The target is the hydrogenase maturation factor HypA from Bacillota.

Target sequence: MHELAIMQSVVNVCEREAKSRGFRRVESITLSVGAVSGIVPECLYDFFPTAAKGSVAEGARLVTHTIPASIDCPDCGYSGEISGTECPRCGGWGYKLRQGREFYIESLEVE

Starting nanobody, numbered sequentially rather than by an antibody scheme: QVQLVESGGGLVQAGGSLRLSCAASGSVDNIIAMGWYRQAPGKQRELVAAIFDSGLEEYADSVKGRFTISRDNAKNTVYLQMNSLKPGDTAVYYCNLERLRAFDLEDYWGQGTQVTVSS

Computed backbone of the complex, before any changes:
Amino acid sequence: MHELAIMQSVVNVCEREAKSRGFRRVESITLSVGAVSGIVPECLYDFFPTAAKGSVAEGARLVTHTIPASIDCPDCGYSGEISGTECPRCGGWGYKLRQGREFYIESLEVE
Amino acid sequence: QVQLVESGGGLVQAGGSLRLSCAASGSVDNIIAMGWYRQAPGKQRELVAAIFDSGLEEYADSVKGRFTISRDNAKNTVYLQMNSLKPGDTAVYYCNLERLRAFDLEDYWGQGTQVTVSS
């Protein structure tokens, strides 16, 4: 449900951009999706055809790029990616998430 | 900017009811969803209920049939009617608003309101 609503909003952006810039069709949509955003790319692919039906984005190719989760750890100075729940250098939990929760439209390819 | 103002929390006996409300103010456009999350001590924040711009509603399994989410679009206000409350519903309840503005997804959170259910 959440991913369908996201894809409906992405299509709405495509429709607004089409009116503003004068294109008639979107050929592809590239999204950047944070690894810890809670957004599941597989669900985006599943819901996109439904969301895009009858719009300028119908039939467009959907591409997702993963934004890896990364941290700044003040305890030991580590700055880099994380795949588990603790700082890979010191094992601490007090780090700050630098990226990985984002979601944005990276680009549109249009006709 | 969007600000979220919650109200309606408090102390209630098990089996009782509360109604939470959350008013969104500021430049409120391009909403995907508004909803409620909760966090009990020592637990992760979890979705309770969401209402999407389409009007579709989503509920956590633990609250289905007891909680009802609704929205007043004219006031940009979301409500959570909580019936048949259980001690396990005790938590801080947070209002959330999600929107896709321009090309970016944005989340806004309220400060939270305490709900305490006594046995």

All structures and outcomes here are computed predictions, with no binding measurements behind them.

## Design 1: positions 98 and 104

Q: The starting nanobody is the first reference. Its Glu98, in CDR3, hydrogen-bonds to and rests against target His2, while its Asp104 grazes target Phe103 and Tyr104. What happens with threonine in place of Glu98 and glycine in place of Asp104?

A: Predicted binding is much weaker, and the changes are dropped. No reliable pose emerges. Threonine may be too short to reach His2 and glycine may loosen the loop, but their effects cannot be separated.

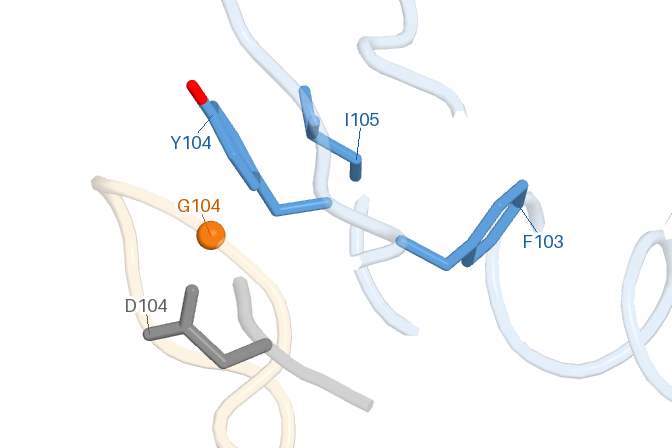
Glycine in place of binder Asp104 near target Phe103, Tyr104 and Ile105, with the old side chain gray, the new one orange and target residues blue. The close-ups each come from a single predicted structure, whose polar contacts are dashed; the text follows the consensus of the predictions, so the two can differ.

## Design 2: positions 52 and 56

Q: In the binder's CDR2, Phe52 lies against target Met1, His2 and Ala5, and Leu56 touches Met1. How does the design fare with methionine in place of Phe52 and phenylalanine in place of Leu56?

A: The modelled interface is about as good as before, so the reference stays. Met52 keeps only His2, and Phe56 just brushes Met1. Close packing around Met1 appears dispensable.

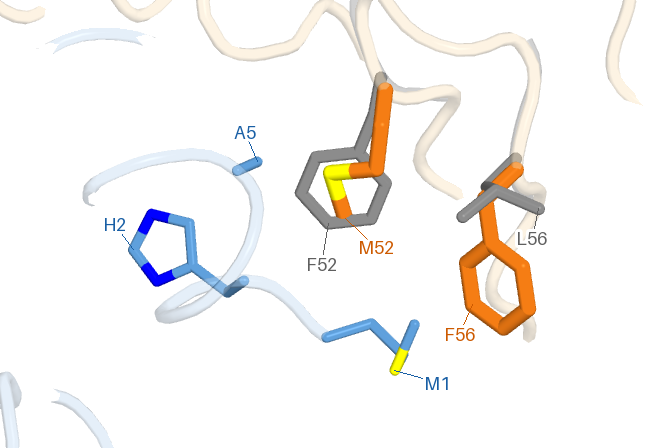
Methionine and phenylalanine in place of binder Phe52 and Leu56, with target Met1, His2 and Ala5.

## Design 3: positions 52 and 98

Q: Binder Phe52 and Glu98 both meet target His2, the latter through a hydrogen bond. What follows from tyrosine in place of Phe52 and aspartate in place of Glu98?

A: The modelled interface deteriorates sharply, leaving no dependable pose, and neither change is kept. Aspartate retains the charge but is a carbon shorter, so it may fall short of His2. The tyrosine's part is not isolated.

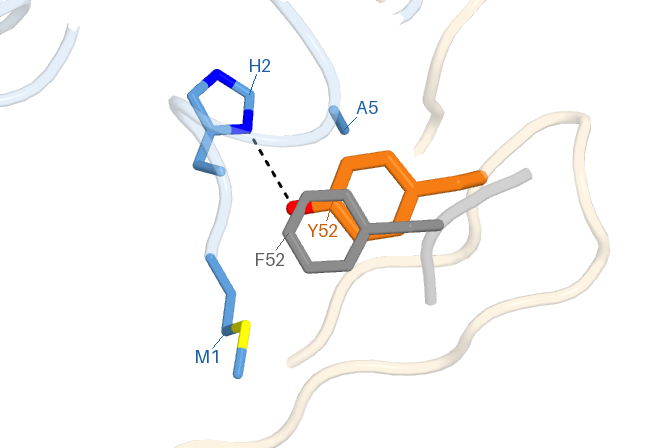
Tyrosine in place of binder Phe52, with target Met1, His2 and Ala5.

## Design 4: positions 52 and 103

Q: Binder Phe103, in CDR3, lies against target Val13, Glu17 and Ile105, and its backbone hydrogen-bonds to that of Ile105. What about leucine in place of Phe103, with proline in place of Phe52, the binder's contact with target Met1, His2 and Ala5?

A: Predicted binding is far weaker, and the reference stands. The binder cannot be placed with confidence. Removing aromatic rings from separate patches at once may cost too much packing.

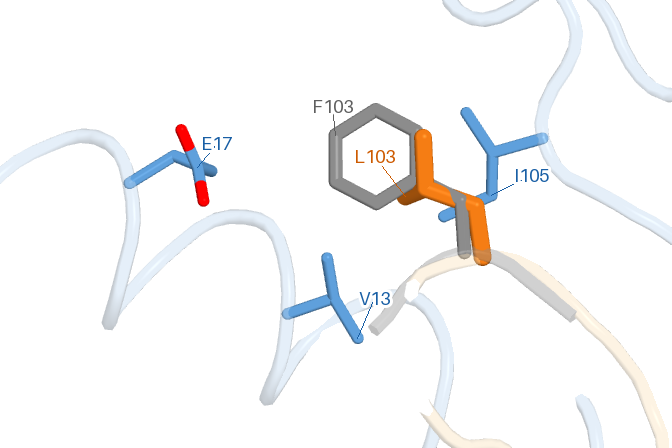
Leucine in place of binder Phe103, with target Val13, Glu17 and Ile105.

## Design 5: position 103

Q: The ring of binder Phe103 sits among target Val13, Glu17 and Ile105. What does arginine in place of Phe103 do?

A: The modelled interface deteriorates greatly, and the change is discarded. There is no trustworthy pose to inspect. Although arginine could in principle pair with Glu17, its long, charged side chain probably fits poorly beside nonpolar Val13 and Ile105.

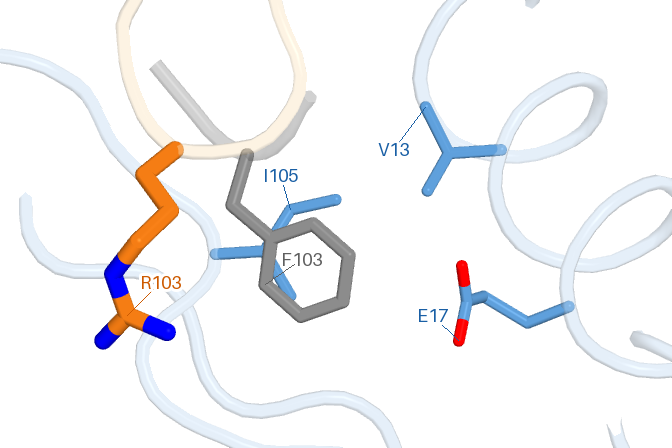
Arginine in place of binder Phe103, overlaid on the reference pose with target Val13, Glu17 and Ile105.

## Design 6: position 104

Q: Binder Asp104 makes only glancing contact with target Phe103 and Tyr104. What is the effect of proline in place of Asp104?

A: Predicted binding becomes much weaker, with no settled pose, and the reference is retained. The binder residues on either side form backbone hydrogen bonds to a target strand. Proline restricts the backbone and probably disturbs that pairing.

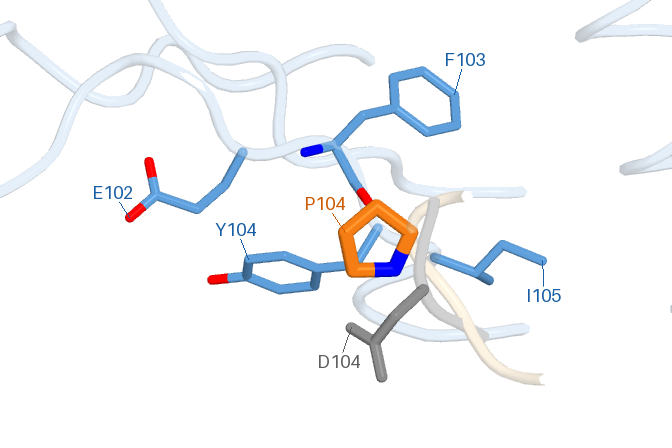
Proline in place of binder Asp104, overlaid on the reference pose with target Glu102, Phe103, Tyr104 and Ile105.

## Design 7: position 100

Q: Leu100, in the binder's CDR3, rests on Ser9, Val10 and Val13 of a target helix. What comes of methionine in place of Leu100?

A: Predicted binding is stronger, and this design becomes the reference. Met100 keeps Ser9 and trades the valines for target Phe103. Binder Asp104 settles against target Tyr104, while binder Ile32 loses target Ile6. The flexible, unbranched methionine plausibly reaches the target's aromatic ring more easily than leucine does.

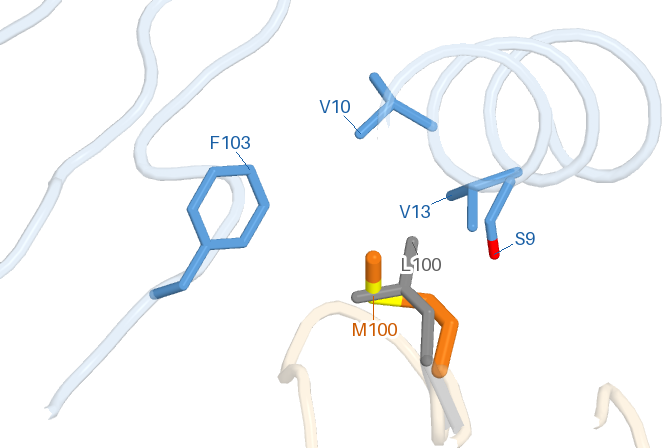
Methionine in place of binder Leu100, with target Ser9, Val10, Val13 and Phe103.

## Design 8: position 105

Q: Binder Leu105, in CDR3, touches target Phe103 and shares a backbone hydrogen bond with it. How does glutamine in place of Leu105 fare?

A: The modelled interface deteriorates badly, so leucine stays. No credible pose is found. Glutamine can offer the same backbone bond, which suggests that the trouble is its polar amide in largely nonpolar surroundings.

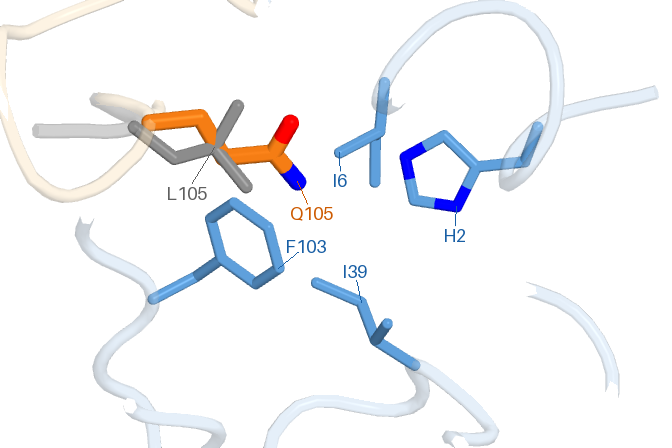
Glutamine in place of binder Leu105, overlaid on the reference pose with target His2, Ile6, Ile39 and Phe103.

## Design 9: positions 32 and 104

Q: Binder Ile32, in CDR1, contacts target Ala5 and Ser9, and binder Asp104 now lies against target Tyr104. What happens with leucine in place of Ile32 and proline in place of Asp104?

A: Predicted binding is far weaker, the pose is uncertain, and both changes are dropped. Pro104 did similar damage alone in design 6, so little can be learned about Leu32.

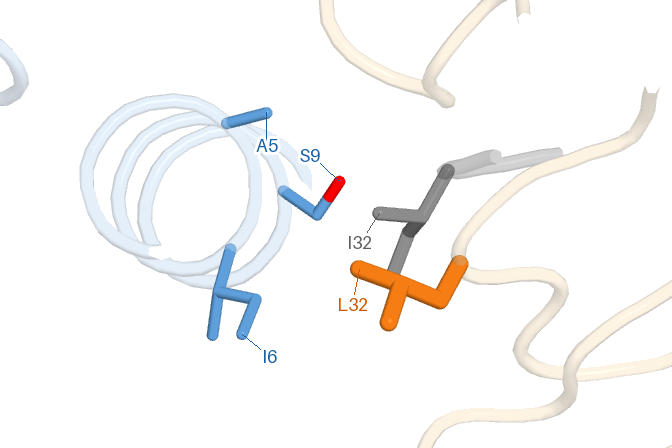
Leucine in place of binder Ile32, with target Ala5, Ile6 and Ser9.

## Design 10: positions 52 and 103

Q: Binder Phe52 covers target Met1, His2 and Ala5, while binder Phe103 meets Val13, Glu17 and Ile105. What results from proline in place of each?

A: The modelled interface deteriorates severely, and the reference holds. No pose can be trusted. Besides removing the rings, the changes leave position 103 without a backbone NH, which may disrupt pairing with target Ile105.

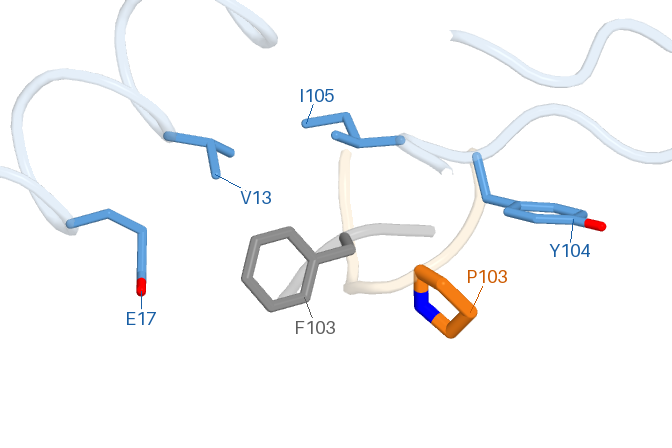
Proline in place of binder Phe103, overlaid on the reference pose with target Val13, Glu17, Tyr104 and Ile105.

## Design 11: positions 52 and 102

Q: Binder Ala102, in CDR3, skims target Val13. What about lysine in place of Ala102, together with proline in place of binder Phe52, which lies on target Met1, His2 and Ala5?

A: Predicted binding is essentially unchanged, and the reference stays. Pro52 only grazes His2 and Ala5, and Lys102 still skims Val13. Binder Ile32 and Leu105 gain contact with target Ile6, and binder Ser54 hydrogen-bonds to target Gln8, perhaps compensating. Since Pro52 is tolerated here, position 103 probably contributed to the losses in designs 4 and 10.

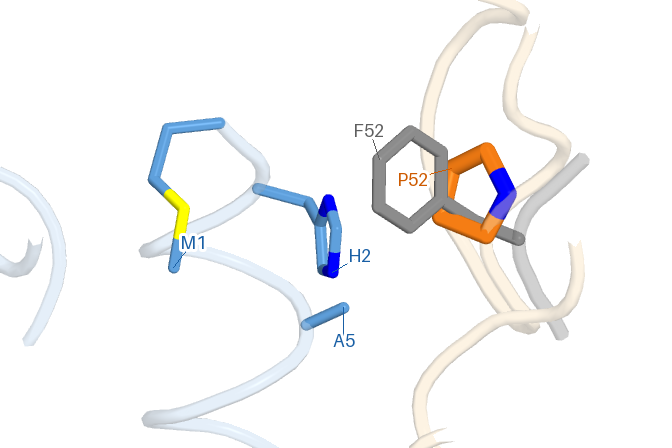
Proline in place of binder Phe52, with target Met1, His2 and Ala5.

## Design 12: positions 104 and 107

Q: In the binder's CDR3, Asp104 touches target Tyr104, and Asp107 has no lasting target contact. What follows from arginine in place of both?

A: The modelled interface improves, and both changes enter the reference. Arg104 still lies against Tyr104, while Arg107 hydrogen-bonds to the backbone of target loop residues Ser37 and Arg101. Arginine's reach and hydrogen-bond donors suit backbone carbonyls, and shedding negative charge near target Glu102 may also help. Neither change can be credited alone.

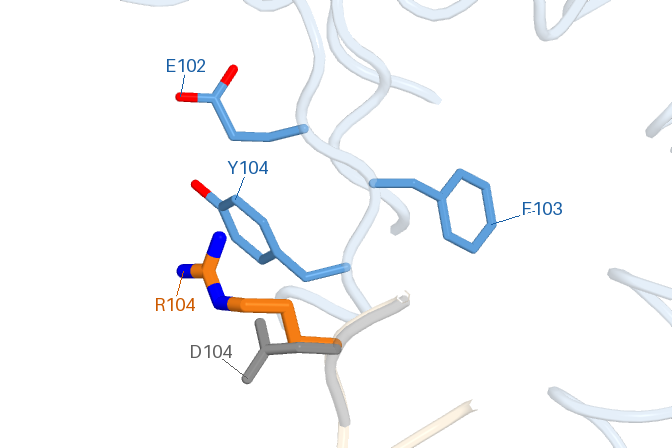
Arginine in place of binder Asp104, with target Glu102, Phe103 and Tyr104.

## Design 13: positions 98 and 103

Q: Binder Glu98 hydrogen-bonds to target His2, and binder Phe103 contacts Val13, Glu17 and Ile105. How does the design fare with leucine in place of Glu98 and aspartate in place of Phe103?

A: Predicted binding is weaker, and the changes are set aside. Leu98 leaves His2 for target Ile6, which binder Leu105 also reaches. Asp103 keeps its packing and backbone bond with Ile105 but loses Val13 and Glu17, whose charge may repel it. Binder Phe52 also loses target Met1, and binder Arg107 loses its hydrogen bonds.

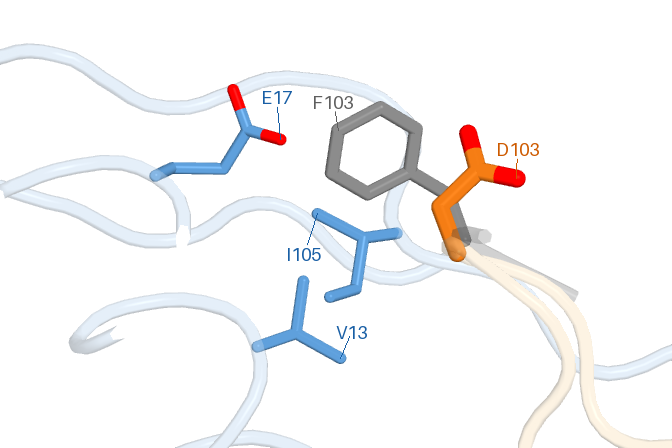
Aspartate in place of binder Phe103, with target Val13, Glu17 and Ile105.

## Design 14: position 28

Q: Val28, in the binder's CDR1, has no persistent contact with the target. What does isoleucine in place of Val28 do?

A: The modelled interface holds level, and the reference is kept. Ile28 also stays clear of the target, which probably explains the indifference. Nearby, binder Asn30 gains a hydrogen bond to target Arg16 without evident benefit.

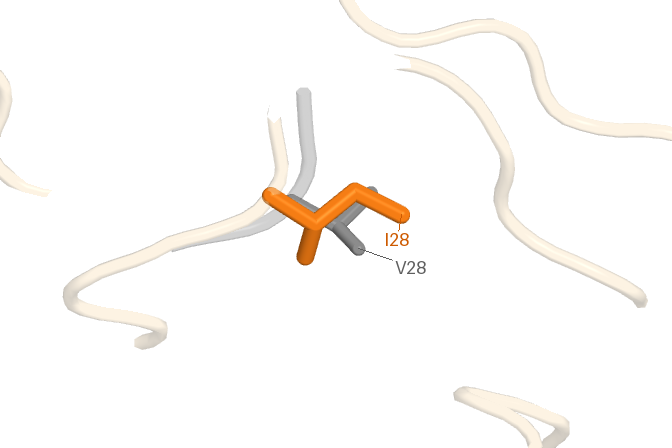
Isoleucine in place of binder Val28, with no target residue near enough to be drawn.

## Design 15: positions 102 and 103

Q: Binder Ala102 brushes target Val13, and binder Phe103 rests on Val13, Glu17 and Ile105. What comes of tyrosine in place of Ala102 and leucine in place of Phe103?

A: Predicted binding stays about the same, so neither change is adopted. Leu103 retains only Ile105, including the backbone bond, while Tyr102 hydrogen-bonds to target Arg21. That bond, or the changes adopted since design 4, may offset the missing ring.

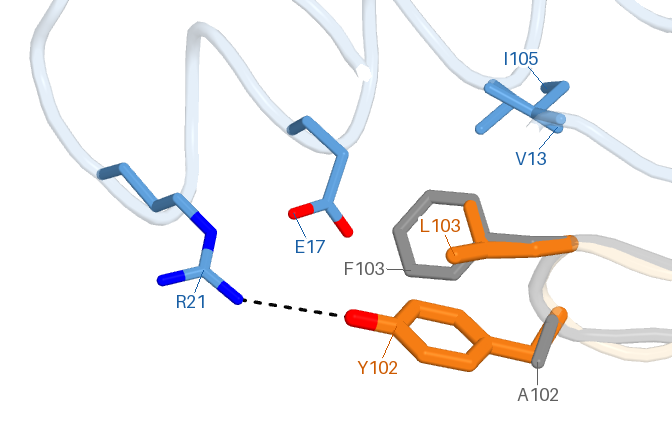
Tyrosine and leucine in place of binder Ala102 and Phe103, with target Val13, Glu17, Arg21 and Ile105.

## Design 16: positions 57 and 98

Q: Binder Glu57, in CDR2, makes no regular target contact, whereas binder Glu98 hydrogen-bonds to target His2. What happens with threonine in place of Glu57 and leucine in place of Glu98?

A: The modelled interface is comparable overall, and the reference remains. Thr57 stays off the target, and binder Leu98 and Leu105 meet target Ile6. Binder Met100 loses target Phe103, and binder Arg107 loses its hydrogen bonds. Nonpolar packing can apparently replace the His2 bond, which points toward Asp103 as the likelier problem in design 13.

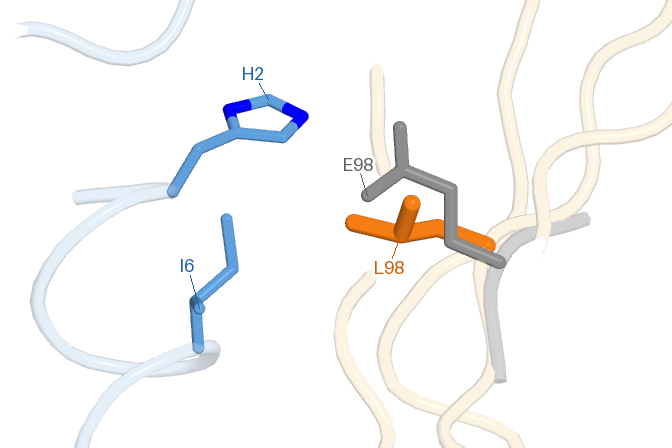
Leucine in place of binder Glu98, with target His2 and Ile6.

## Design 17: positions 32 and 103

Q: Binder Ile32 touches target Ala5 and Ser9, and binder Phe103 lies among Val13, Glu17 and Ile105. What is the effect of phenylalanine in place of Ile32 and isoleucine in place of Phe103?

A: Predicted binding is much weaker, and both changes are dropped. The model finds no convincing pose. A ring at 32 may crowd the helix, or isoleucine may fill the site at 103 poorly, but neither is tested alone.

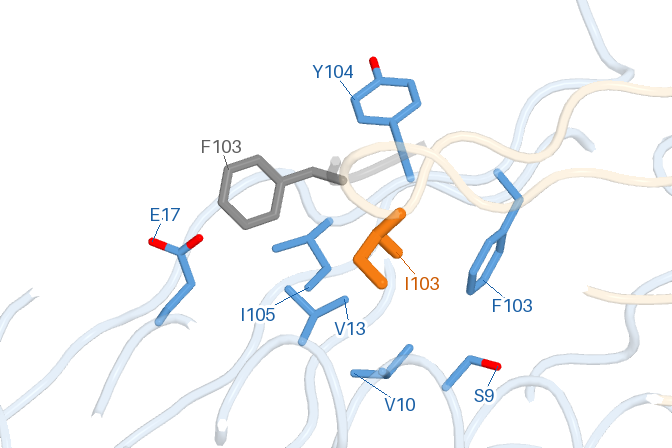
Isoleucine in place of binder Phe103, with target residues including Val13, Glu17 and Ile105.

## Design 18: positions 52 and 101

Q: Binder Phe52 contacts target Met1, His2 and Ala5, while binder Arg101, in CDR3, has no stable contact. What about tyrosine in place of Phe52 and aspartate in place of Arg101?

A: Predicted binding is stronger, making this the reference. Tyr52 keeps the same partners, and Asp101 stays off the target. Binder Leu105 gains target Ile6, while binder Met100 loses target Ser9. These contacts do not clearly explain the gain or assign it to either change. Tyrosine's acceptance here does cast suspicion on Asp98 in design 3.

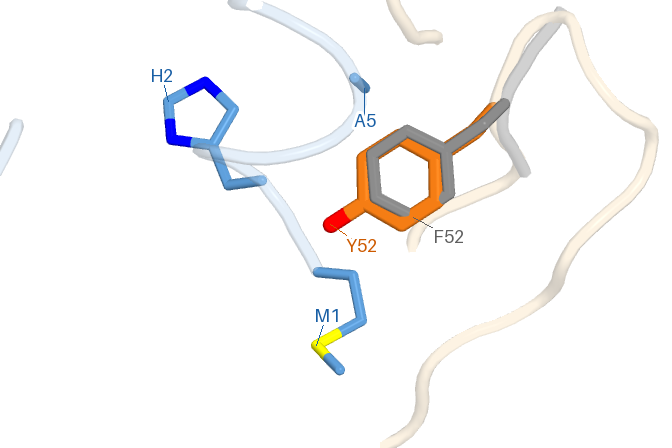
Tyrosine in place of binder Phe52, with target Met1, His2 and Ala5.

## What the target wants

Design 18 is the best overall, with a confidently modelled interface and far stronger predicted binding than the start. It carries Tyr52, Met100, Asp101, Arg104 and Arg107.

Final sequence: QVQLVESGGGLVQAGGSLRLSCAASGSVDNIIAMGWYRQAPGKQRELVAAIYDSGLEEYADSVKGRFTISRDNAKNTVYLQMNSLKPGDTAVYYCNLERMDAFRLERYWGQGTQVTVSS

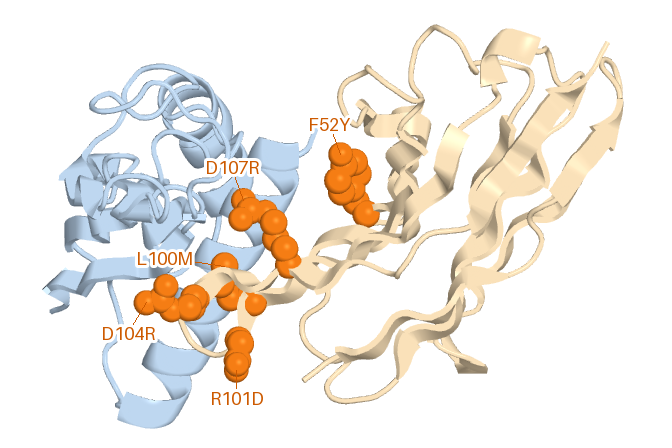
The final complex, with the target pale blue, the binder pale orange and side chains that differ from the start as orange spheres.

The predictions favor a CDR3 that pairs with the target's strand, binder Phe103 bonding to the backbone of target Ile105 and binder Leu105 to that of target Phe103. Nonpolar side chains support this pairing: phenylalanine at binder 103 against target Val13, Glu17 and Ile105, leucine at 105 against target Ile6 and Phe103, and methionine at 100 against target Phe103. Arginines at binder 104 and 107 are favored as a pair, meeting target Tyr104 and the backbone of Ser37 and Arg101.

Near the target's N-terminus, the favored binder has Ile32 against Ala5, Ile6 and Ser9, Tyr52 against Met1, His2 and Ala5, and Glu98 bonded to His2. Position 52 tolerates varied side chains, and leucine can serve at 98.

The predictions argue against arginine at binder 103, proline at 104 and glutamine at 105, each damaging alone. Aspartate, proline or isoleucine at 103, glycine at 104, threonine or aspartate at 98, and replacements for Ile32 are also suspect, though seen only alongside other changes.